# Mutating a minibinder against a PucR family regulator

The target is a PucR family transcriptional regulator from Solirubrobacter, and the sequence used here may be a single domain of it. The site is a largely hydrophobic patch on its helices, bordered by polar residues and the N-terminal loop.

Target sequence: MTASLTPALALEFITALSADIRAGIVLGAGGEHLAGPAALAEAARALPDAPHLEGGTARGAVFAARDERHTIVVVTGPFALPRVTRLDLETALSALGGQTSPTGPPQRLDDPLVSAVLRAV

Starting design, an 88-residue minibinder: SLSEEEKKERLREIFSQLLNQAAKNGETNKFRAQGALLKVWVKEGGTKEVRKLLEEFVEEAKKISPEARKRAEKIKKEIEELIKEREQ

Here is the predicted structure of the unmutated complex.
Amino acid sequence: MTASLTPALALEFITALSADIRAGIVLGAGGEHLAGPAALAEAARALPDAPHLEGGTARGAVFAARDERHTIVVVTGPFALPRVTRLDLETALSALGGQTSPTGPPQRLDDPLVSAVLRAV
Amino acid sequence: SLSEEEKKERLREIFSQLLNQAAKNGETNKFRAQGALLKVWVKEGGTKEVRKLLEEFVEEAKKISPEARKRAEKIKKEIEELIKEREQ
């Protein structure tokens, strides 16, 4: 059996683990809001269905990771290191009880999707 | 709802599993994860438990390398500052 953090504690964990996390949200498999600011939920649900997402502007960056049961979306400052941030998201998914880390190259987010998430923060 | 003792035991189980997983990506990742988990516990009000774990955290790093010890000492100092902020 695998013990796991609650969604709220997983957000606390990634915020402590990763540099420059400004906001984050956890969604369930069907887009259910499990933790984080409710204002982020609609923008986070609008993101593409891919294992890893990333995009940024001069004002900030958005990263997301997804497995079979959860999606985590975080907002960082513009200088967060993408590879380290992806690793941190994978660790946070594991903290939620994920058995297998998502793999593959990240899908790039279009600027309107990034802006929508940043405006919701 | 879980009792305080059940919460503590569950968090220790989670810590062990996450640290084993984090170690697969190197010792630095393991120490970052361990430090983050201890910080989470401090924020949840577990300052007494975290204080007991800080020495063990550093002792384990001593067994690995001087670089691991140095990083663990830095993380310990950060956690001690967080504990001080919580107790004020």

All structures and binding outcomes here are computational estimates, and none has been measured.

The binder meets the target with two helices. On helix 1, I14 lies against target A3, S4 and L5, L18 against target S94 and A95, and N25 against target L87. On helix 2, A36, L37 and V40 gather around target F13, while R32 forms a salt bridge with target D88. Each variant is made from the current lead, the best design so far, which at first is the starting design.

## The binding faces of helices 1 and 2

Variant 1 is V40A, which likely loses to the current lead on binding by a wide margin. Binder V40 rests against target E12 and F13, and with alanine there the complex can no longer be modelled with confidence. Alanine lacks valine's branching methyl groups, so the mutation probably leaves part of the aromatic ring of target F13 uncovered.

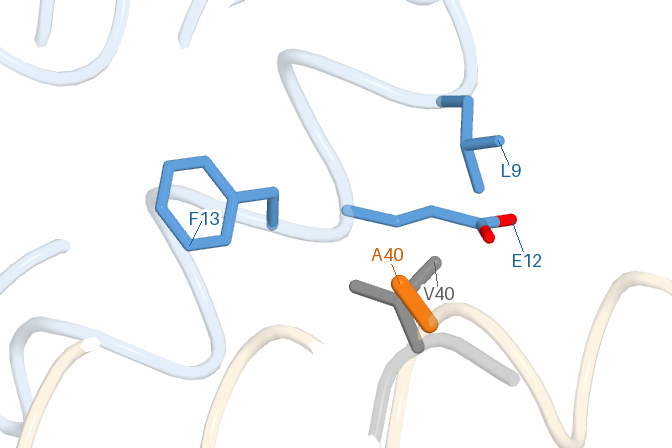
V40A, with the old side chain in gray, the new one in orange, and target L9, E12 and F13 in blue. Only one of the repeated predictions is pictured each time, with dashes for its possible hydrogen bonds; a bond that most other predictions lack is treated as absent in the text.

Variant 2 carries Q17T, and the modelled complex seems about as tightly bound as before. Binder Q17, on helix 1, only grazes target T2 and A3, and the shorter threonine makes no lasting contact. This light touch on the target's N-terminus appears to contribute little. The lead keeps Q17.

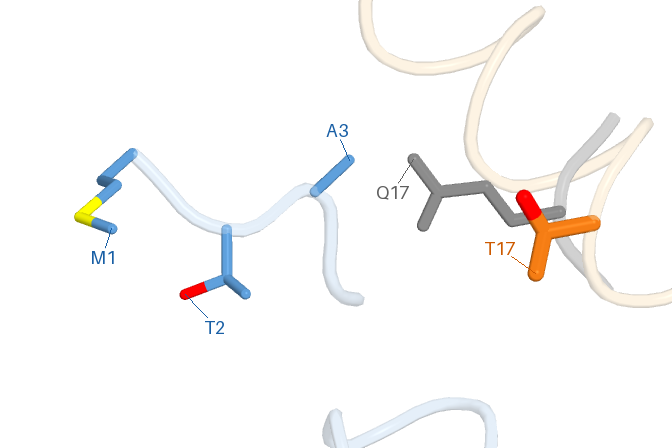
Q17T, shown with target M1, T2 and A3.

Variant 3 combines R10K, Q17K, R32Y and L37A. In silico, its affinity falls far below the current lead's, and it has no reliable placement on the target. Binder R10 and Q17 have little contact to lose. Binder R32, however, lies against target L17, hydrogen bonds to its backbone and pairs with target D88, while binder L37 covers target F13. Tyrosine cannot supply the charge, nor alanine the bulk, so R32Y and L37A are the likeliest causes, though their effects cannot be separated.

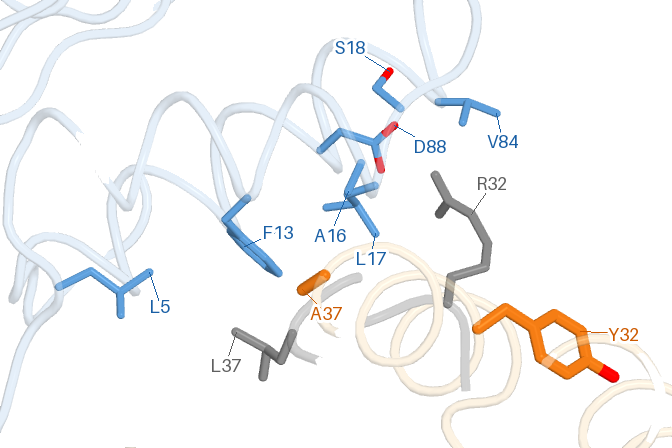
R32Y and L37A laid onto the earlier design's pose, with target residues including F13, L17 and D88.

Variant 4, E44D, is predicted to be neutral for binding. Binder E44 leans on target L9 and sits near the like charge of target E12. Aspartate, a methylene shorter, only brushes that leucine and no longer comes as close to the glutamate. Lost packing and reduced repulsion may cancel, or neither may matter much. E44 stays.

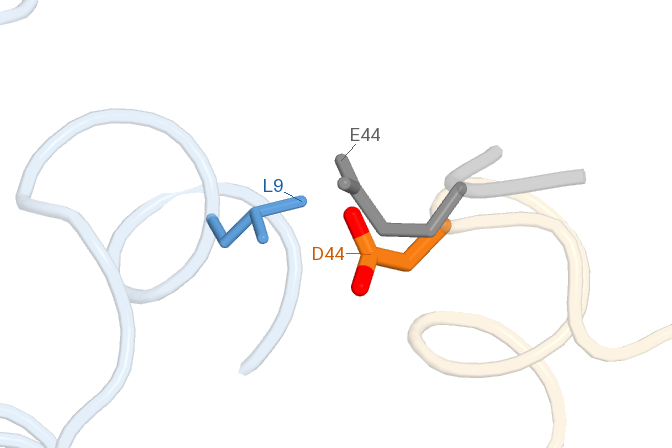
E44D and target L9, with the old binder laid onto the new pose.

Variant 5 carries R10S, I14W, A33Y and V40Y, and is expected to attach far less firmly than the current lead. No dependable bound arrangement emerges. In the lead, binder I14 fits against the target's N-terminal loop, A33 lightly touches target F13 and L17, and V40 meets target E12 and F13. Large aromatic rings at all three positions plausibly overfill the interface, although no single mutation can be blamed.

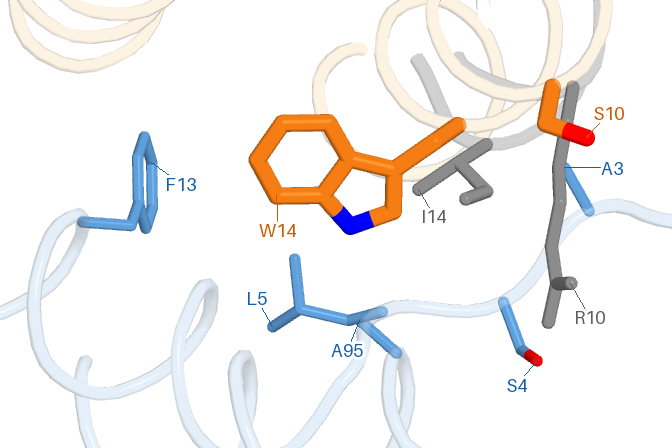
I14W and R10S, shown with target A3, S4, L5, F13 and A95.

Variant 6, with L11A, L18V, R32K and A33L, is predicted to lose much of its affinity, and its position on the target becomes uncertain. L11A and L18V shorten binder side chains that reach target L5 (faintly) and target S94 and A95, respectively, while A33L adds bulk beside target F13 and L17. Lysine keeps the charge of binder R32 but lacks the broad guanidinium group, which may be needed to engage target D88 and the L17 backbone together. Any of these changes could contribute.

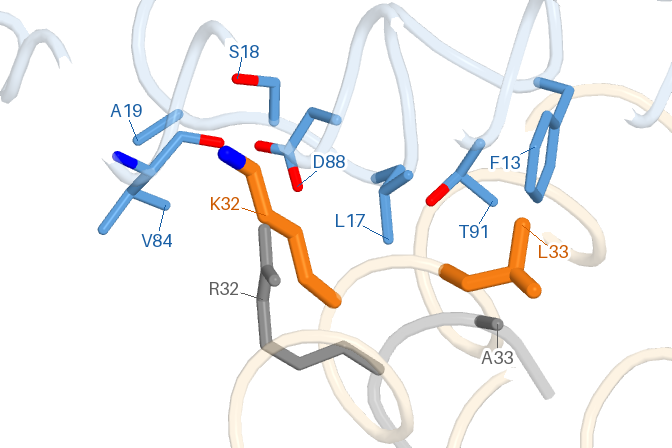
R32K and A33L laid onto the earlier design's pose, with target residues including F13, L17, D88 and T91.

Variant 7 brings together L11I, R32A, V40S and K43L. Against the current lead, it likely loses heavily on binding, and the prediction settles on no trustworthy complex. Binder L11 and K43 make only glancing contacts, with target L5 and E12. The more probable causes are R32A, which removes the partner of target D88, and V40S, which puts a small polar group beside target F13. The second inference agrees with the result for V40A alone.

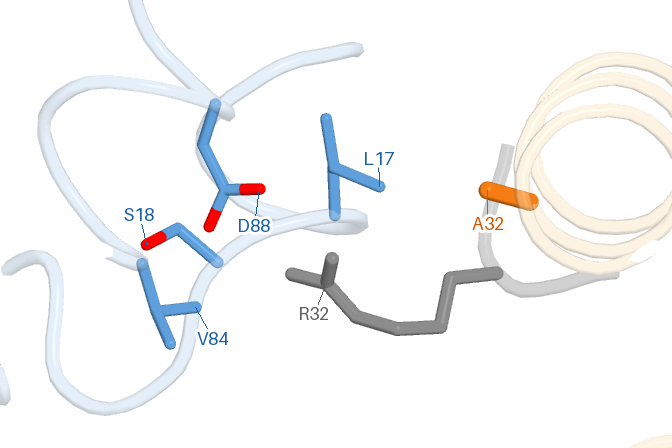
R32A laid onto the earlier design's pose, with target L17, S18, V84 and D88.

## Helix 1 and the target's N-terminal loop

Variant 8 is I14F, and the modelled complex seems more loosely bound than with the current lead, still the starting design. Phenylalanine keeps isoleucine's contacts with target A3, S4 and L5 and also reaches target A95. Over on helix 2, binder K43 replaces V40 against target E12. The ring may therefore shift how the whole binder sits, at a cost greater than the added contact is worth. I14 stays.

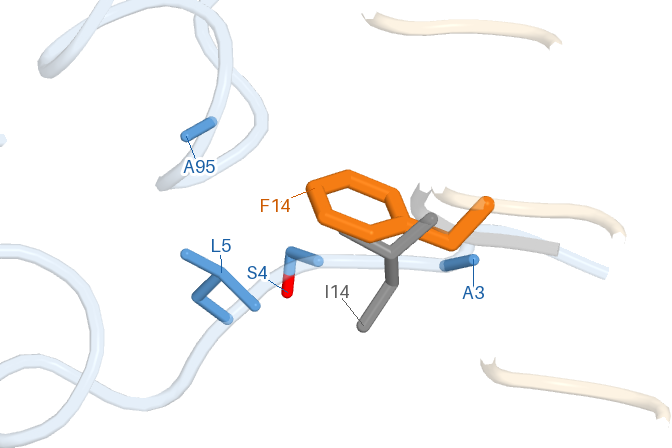
I14F, shown with target A3, S4, L5 and A95.

Variant 9, R10Y, has a computed affinity on par with the current lead's. Binder R10 has no persistent partner on the target, whereas tyrosine lies against target A3 and hydrogen bonds to the backbone of target S4. The new contacts do not explain the tie, though an exposed loop backbone may be about as well served by water. The mutation is not kept.

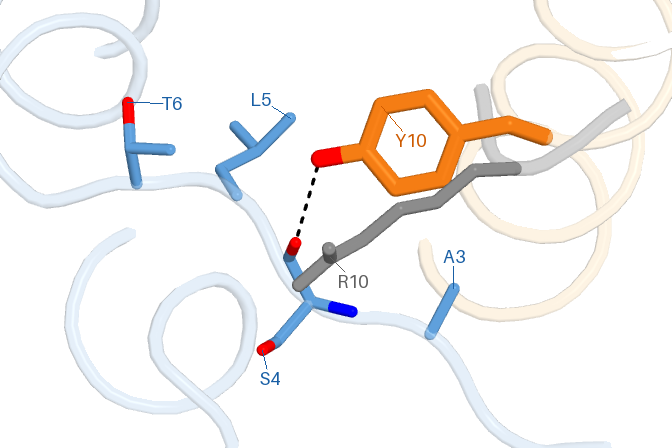
R10Y, shown with target A3, S4, L5 and T6.

## Around target L87

Variant 10, N25A, is likely neutral for binding relative to the current lead. Asparagine and alanine both rest against target L87, so the amide of binder N25 appears to add little, and a methyl group suffices for that contact. The lead is unchanged.

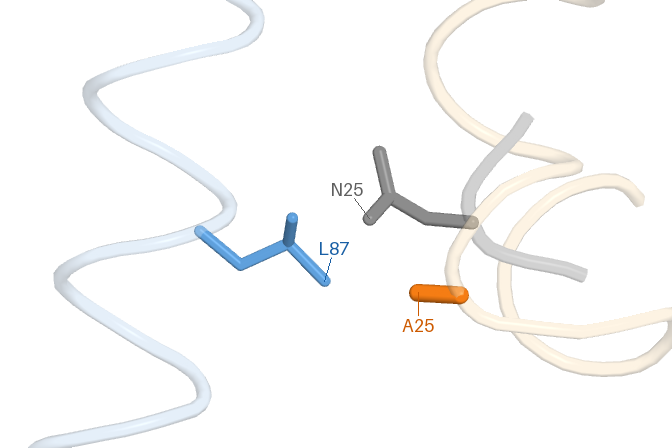
N25A, shown with target L87.

Variant 11 carries N29Q and is expected to attach to the target more firmly. Binder N29, on helix 2, only just reaches target L87. Glutamine settles against that leucine and hydrogen bonds to target D88 and T91, and binder L18 also gains contact with target T91. The extra methylene probably brings the same amide group within reach of polar partners that asparagine falls short of. This variant becomes the current lead.

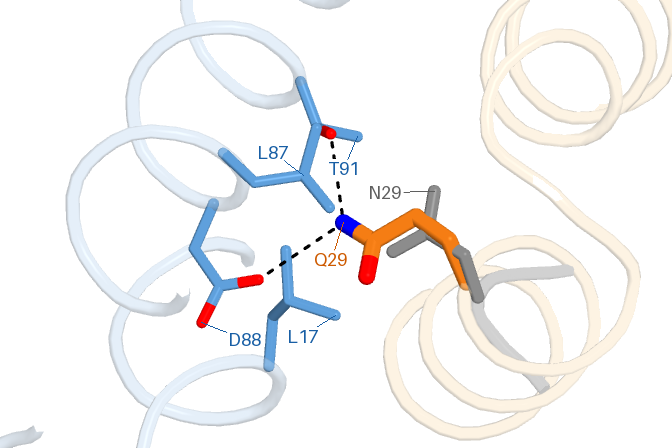
N29Q, shown with target L17, L87, D88 and T91.

## The rim and center of the interface

Variant 12 adds R10F to the N29Q lead, and the predicted complex seems just as tightly bound. Phenylalanine lies against target A3, where arginine has no stable contact, while binder L18 loses its contact with target T91. As with tyrosine, an aromatic ring at this edge brings no evident benefit. R10 stays.

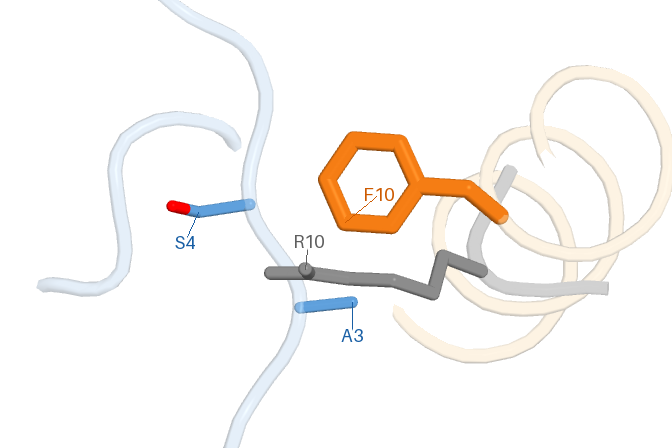
R10F, shown with target A3 and S4.

Variant 13 is L37G, which likely loses by a large margin on binding. Binder L37 sits against target F13, and with glycine the binder has no well-defined place on the target. The mutation removes the whole hydrophobic side chain and may also destabilize helix 2, since glycine favors a flexible backbone. This single mutation supports the suspicion about L37A in variant 3.

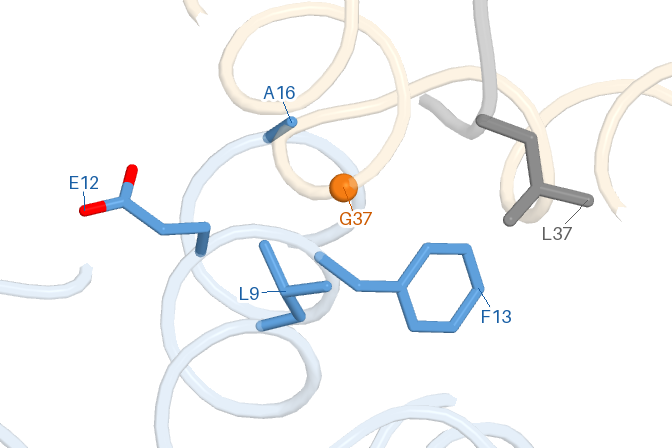
L37G laid onto the earlier design's pose, with target L9, E12, F13 and A16.

With Q21E, variant 14, the modelled complex seems as tightly bound as the current lead's. Binder Q21, on helix 1, skims target S94 and S101, and glutamate skims only S94. Elsewhere, binder A33 closes onto target F13 and binder L18 parts from target T91. The new charge finds no salt-bridge partner and is probably exposed enough to be tolerated. Q21 stays.

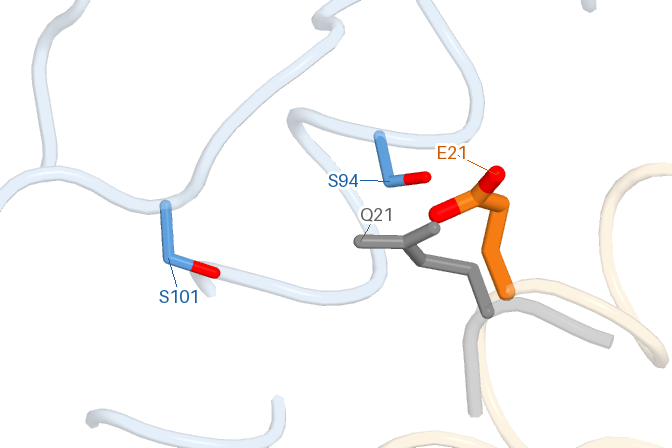
Q21E, shown with target S94 and S101.

Variant 15 is A36E, and its computed affinity drops steeply relative to the current lead. The methyl group of binder A36 nestles among target F13, A16 and L17, whereas the glutamate variant yields no credible complex. This spot is probably too tight for the longer side chain and too nonpolar to repay the cost of stripping water from a carboxylate.

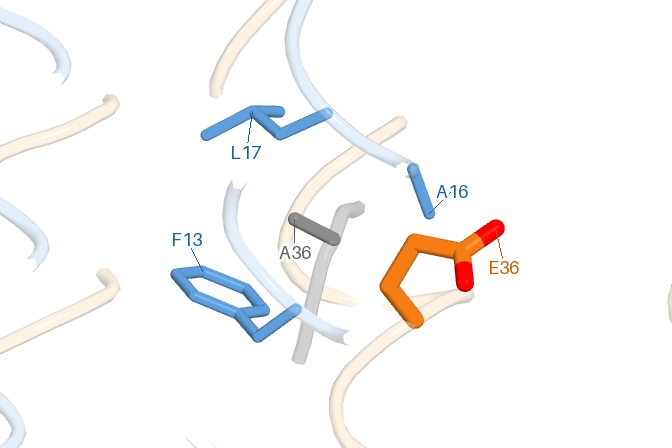
A36E, shown with target F13, A16 and L17.

Variant 16 combines I14N, L18N, Q21Y and A36G, a set predicted to be strongly detrimental to binding. The binder can no longer be placed reliably. In the lead, binder I14 covers target A3, S4 and L5, and binder L18 contacts target F13, T91, S94 and A95. Asparagine makes both positions polar, A36G removes the methyl from the central patch, and Q21Y adds bulk at the rim. Lost hydrophobic packing is a reasonable explanation, but each mutation's share is unknown.

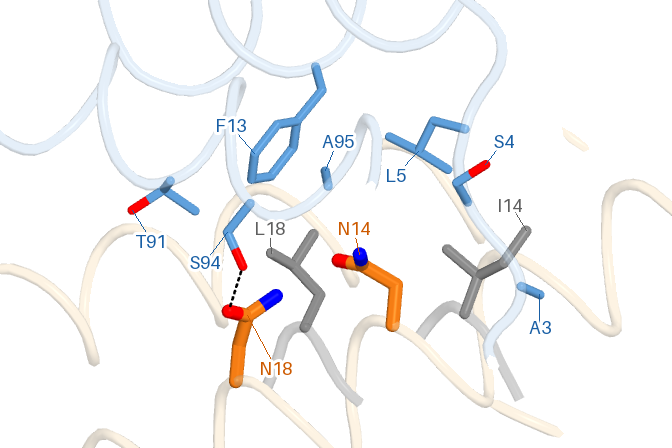
I14N and L18N, shown with target A3, S4, L5, F13, T91, S94 and A95.

Variant 17 carries S3T, L11F, N25K and E59S, and is expected to attach more firmly than the current lead. Binder K25 keeps asparagine's contact with target L87, lies along target E90 in a salt bridge, and hydrogen bonds to target S101. Binder F11 brushes target L5 and L9, where leucine brushes only L5. Binder positions 3, in a loop, and 59, on helix 3, make no consistent target contact before or after.

Elsewhere, binder R10 gains a hydrogen bond to the backbone of target S4, and binder L18 loses target T91. N25K offers the clearest chemical explanation, since lysine's hydrocarbon stem can cover a leucine while its amine reaches an acid. It is not tested alone, so the credit belongs to the set, and all four mutations are kept.

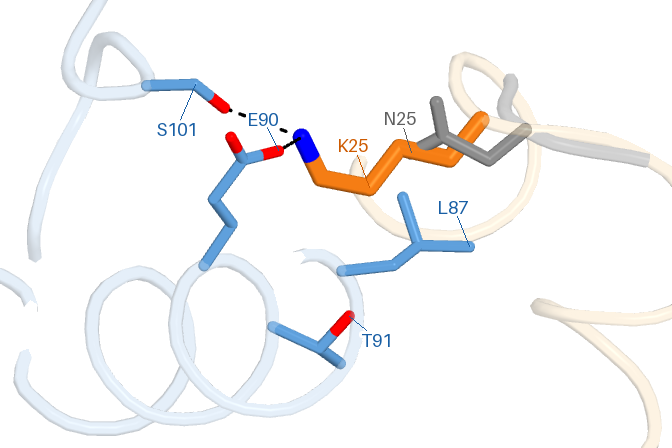
N25K, shown with target L87, E90, T91 and S101.

## The whole interface

The best design is variant 17, which differs from the start by S3T, L11F, N25K, N29Q and E59S. It is predicted to bind far better than the starting design, and its interface is modelled with confidence.

Final sequence: SLTEEEKKERFREIFSQLLNQAAKKGETQKFRAQGALLKVWVKEGGTKEVRKLLEEFVSEAKKISPEARKRAEKIKKEIEELIKEREQ

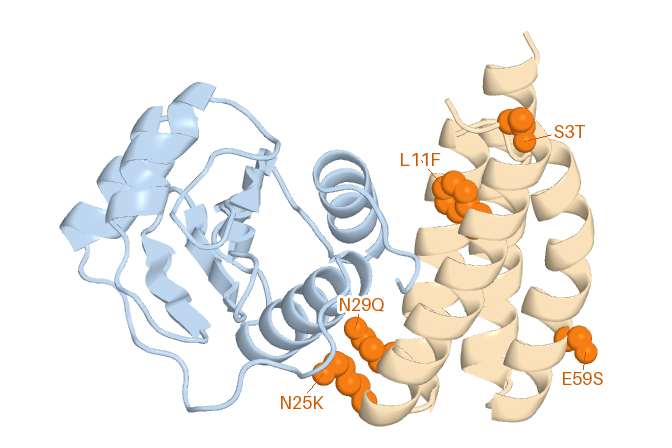
The final complex, with the target in pale blue, the binder in pale orange, and side chains that differ from the start as orange spheres.

The predictions favor a closely fitted hydrophobic center around target F13, with a small alanine at binder position 36, leucine at 37 and valine at 40. A36E, L37G and V40A each cause a large predicted loss on their own. On helix 1, they favor aliphatic side chains: isoleucine outperforms phenylalanine at 14, and leucine seems worth keeping at 18, although that position is only changed in combination.

Beside this center, the predictions favor long polar side chains that reach the target's acids and hydroxyls. Binder Q29 meets target D88 and T91, binder R32 meets target D88 and the L17 backbone, and binder K25 meets target E90 and S101. The evidence for Q29 comes from a single mutation, while that for R32 and K25 rests on contacts and combined mutations.

Binder positions 10, 17, 21 and 44 tolerate the single mutations tried but gain nothing from them, even when contacts are added. The changes to avoid, on these predictions, are trimming the side chains around target F13, placing charge or polar groups in the hydrophobic center, crowding it with large rings, and giving up the arginine at 32.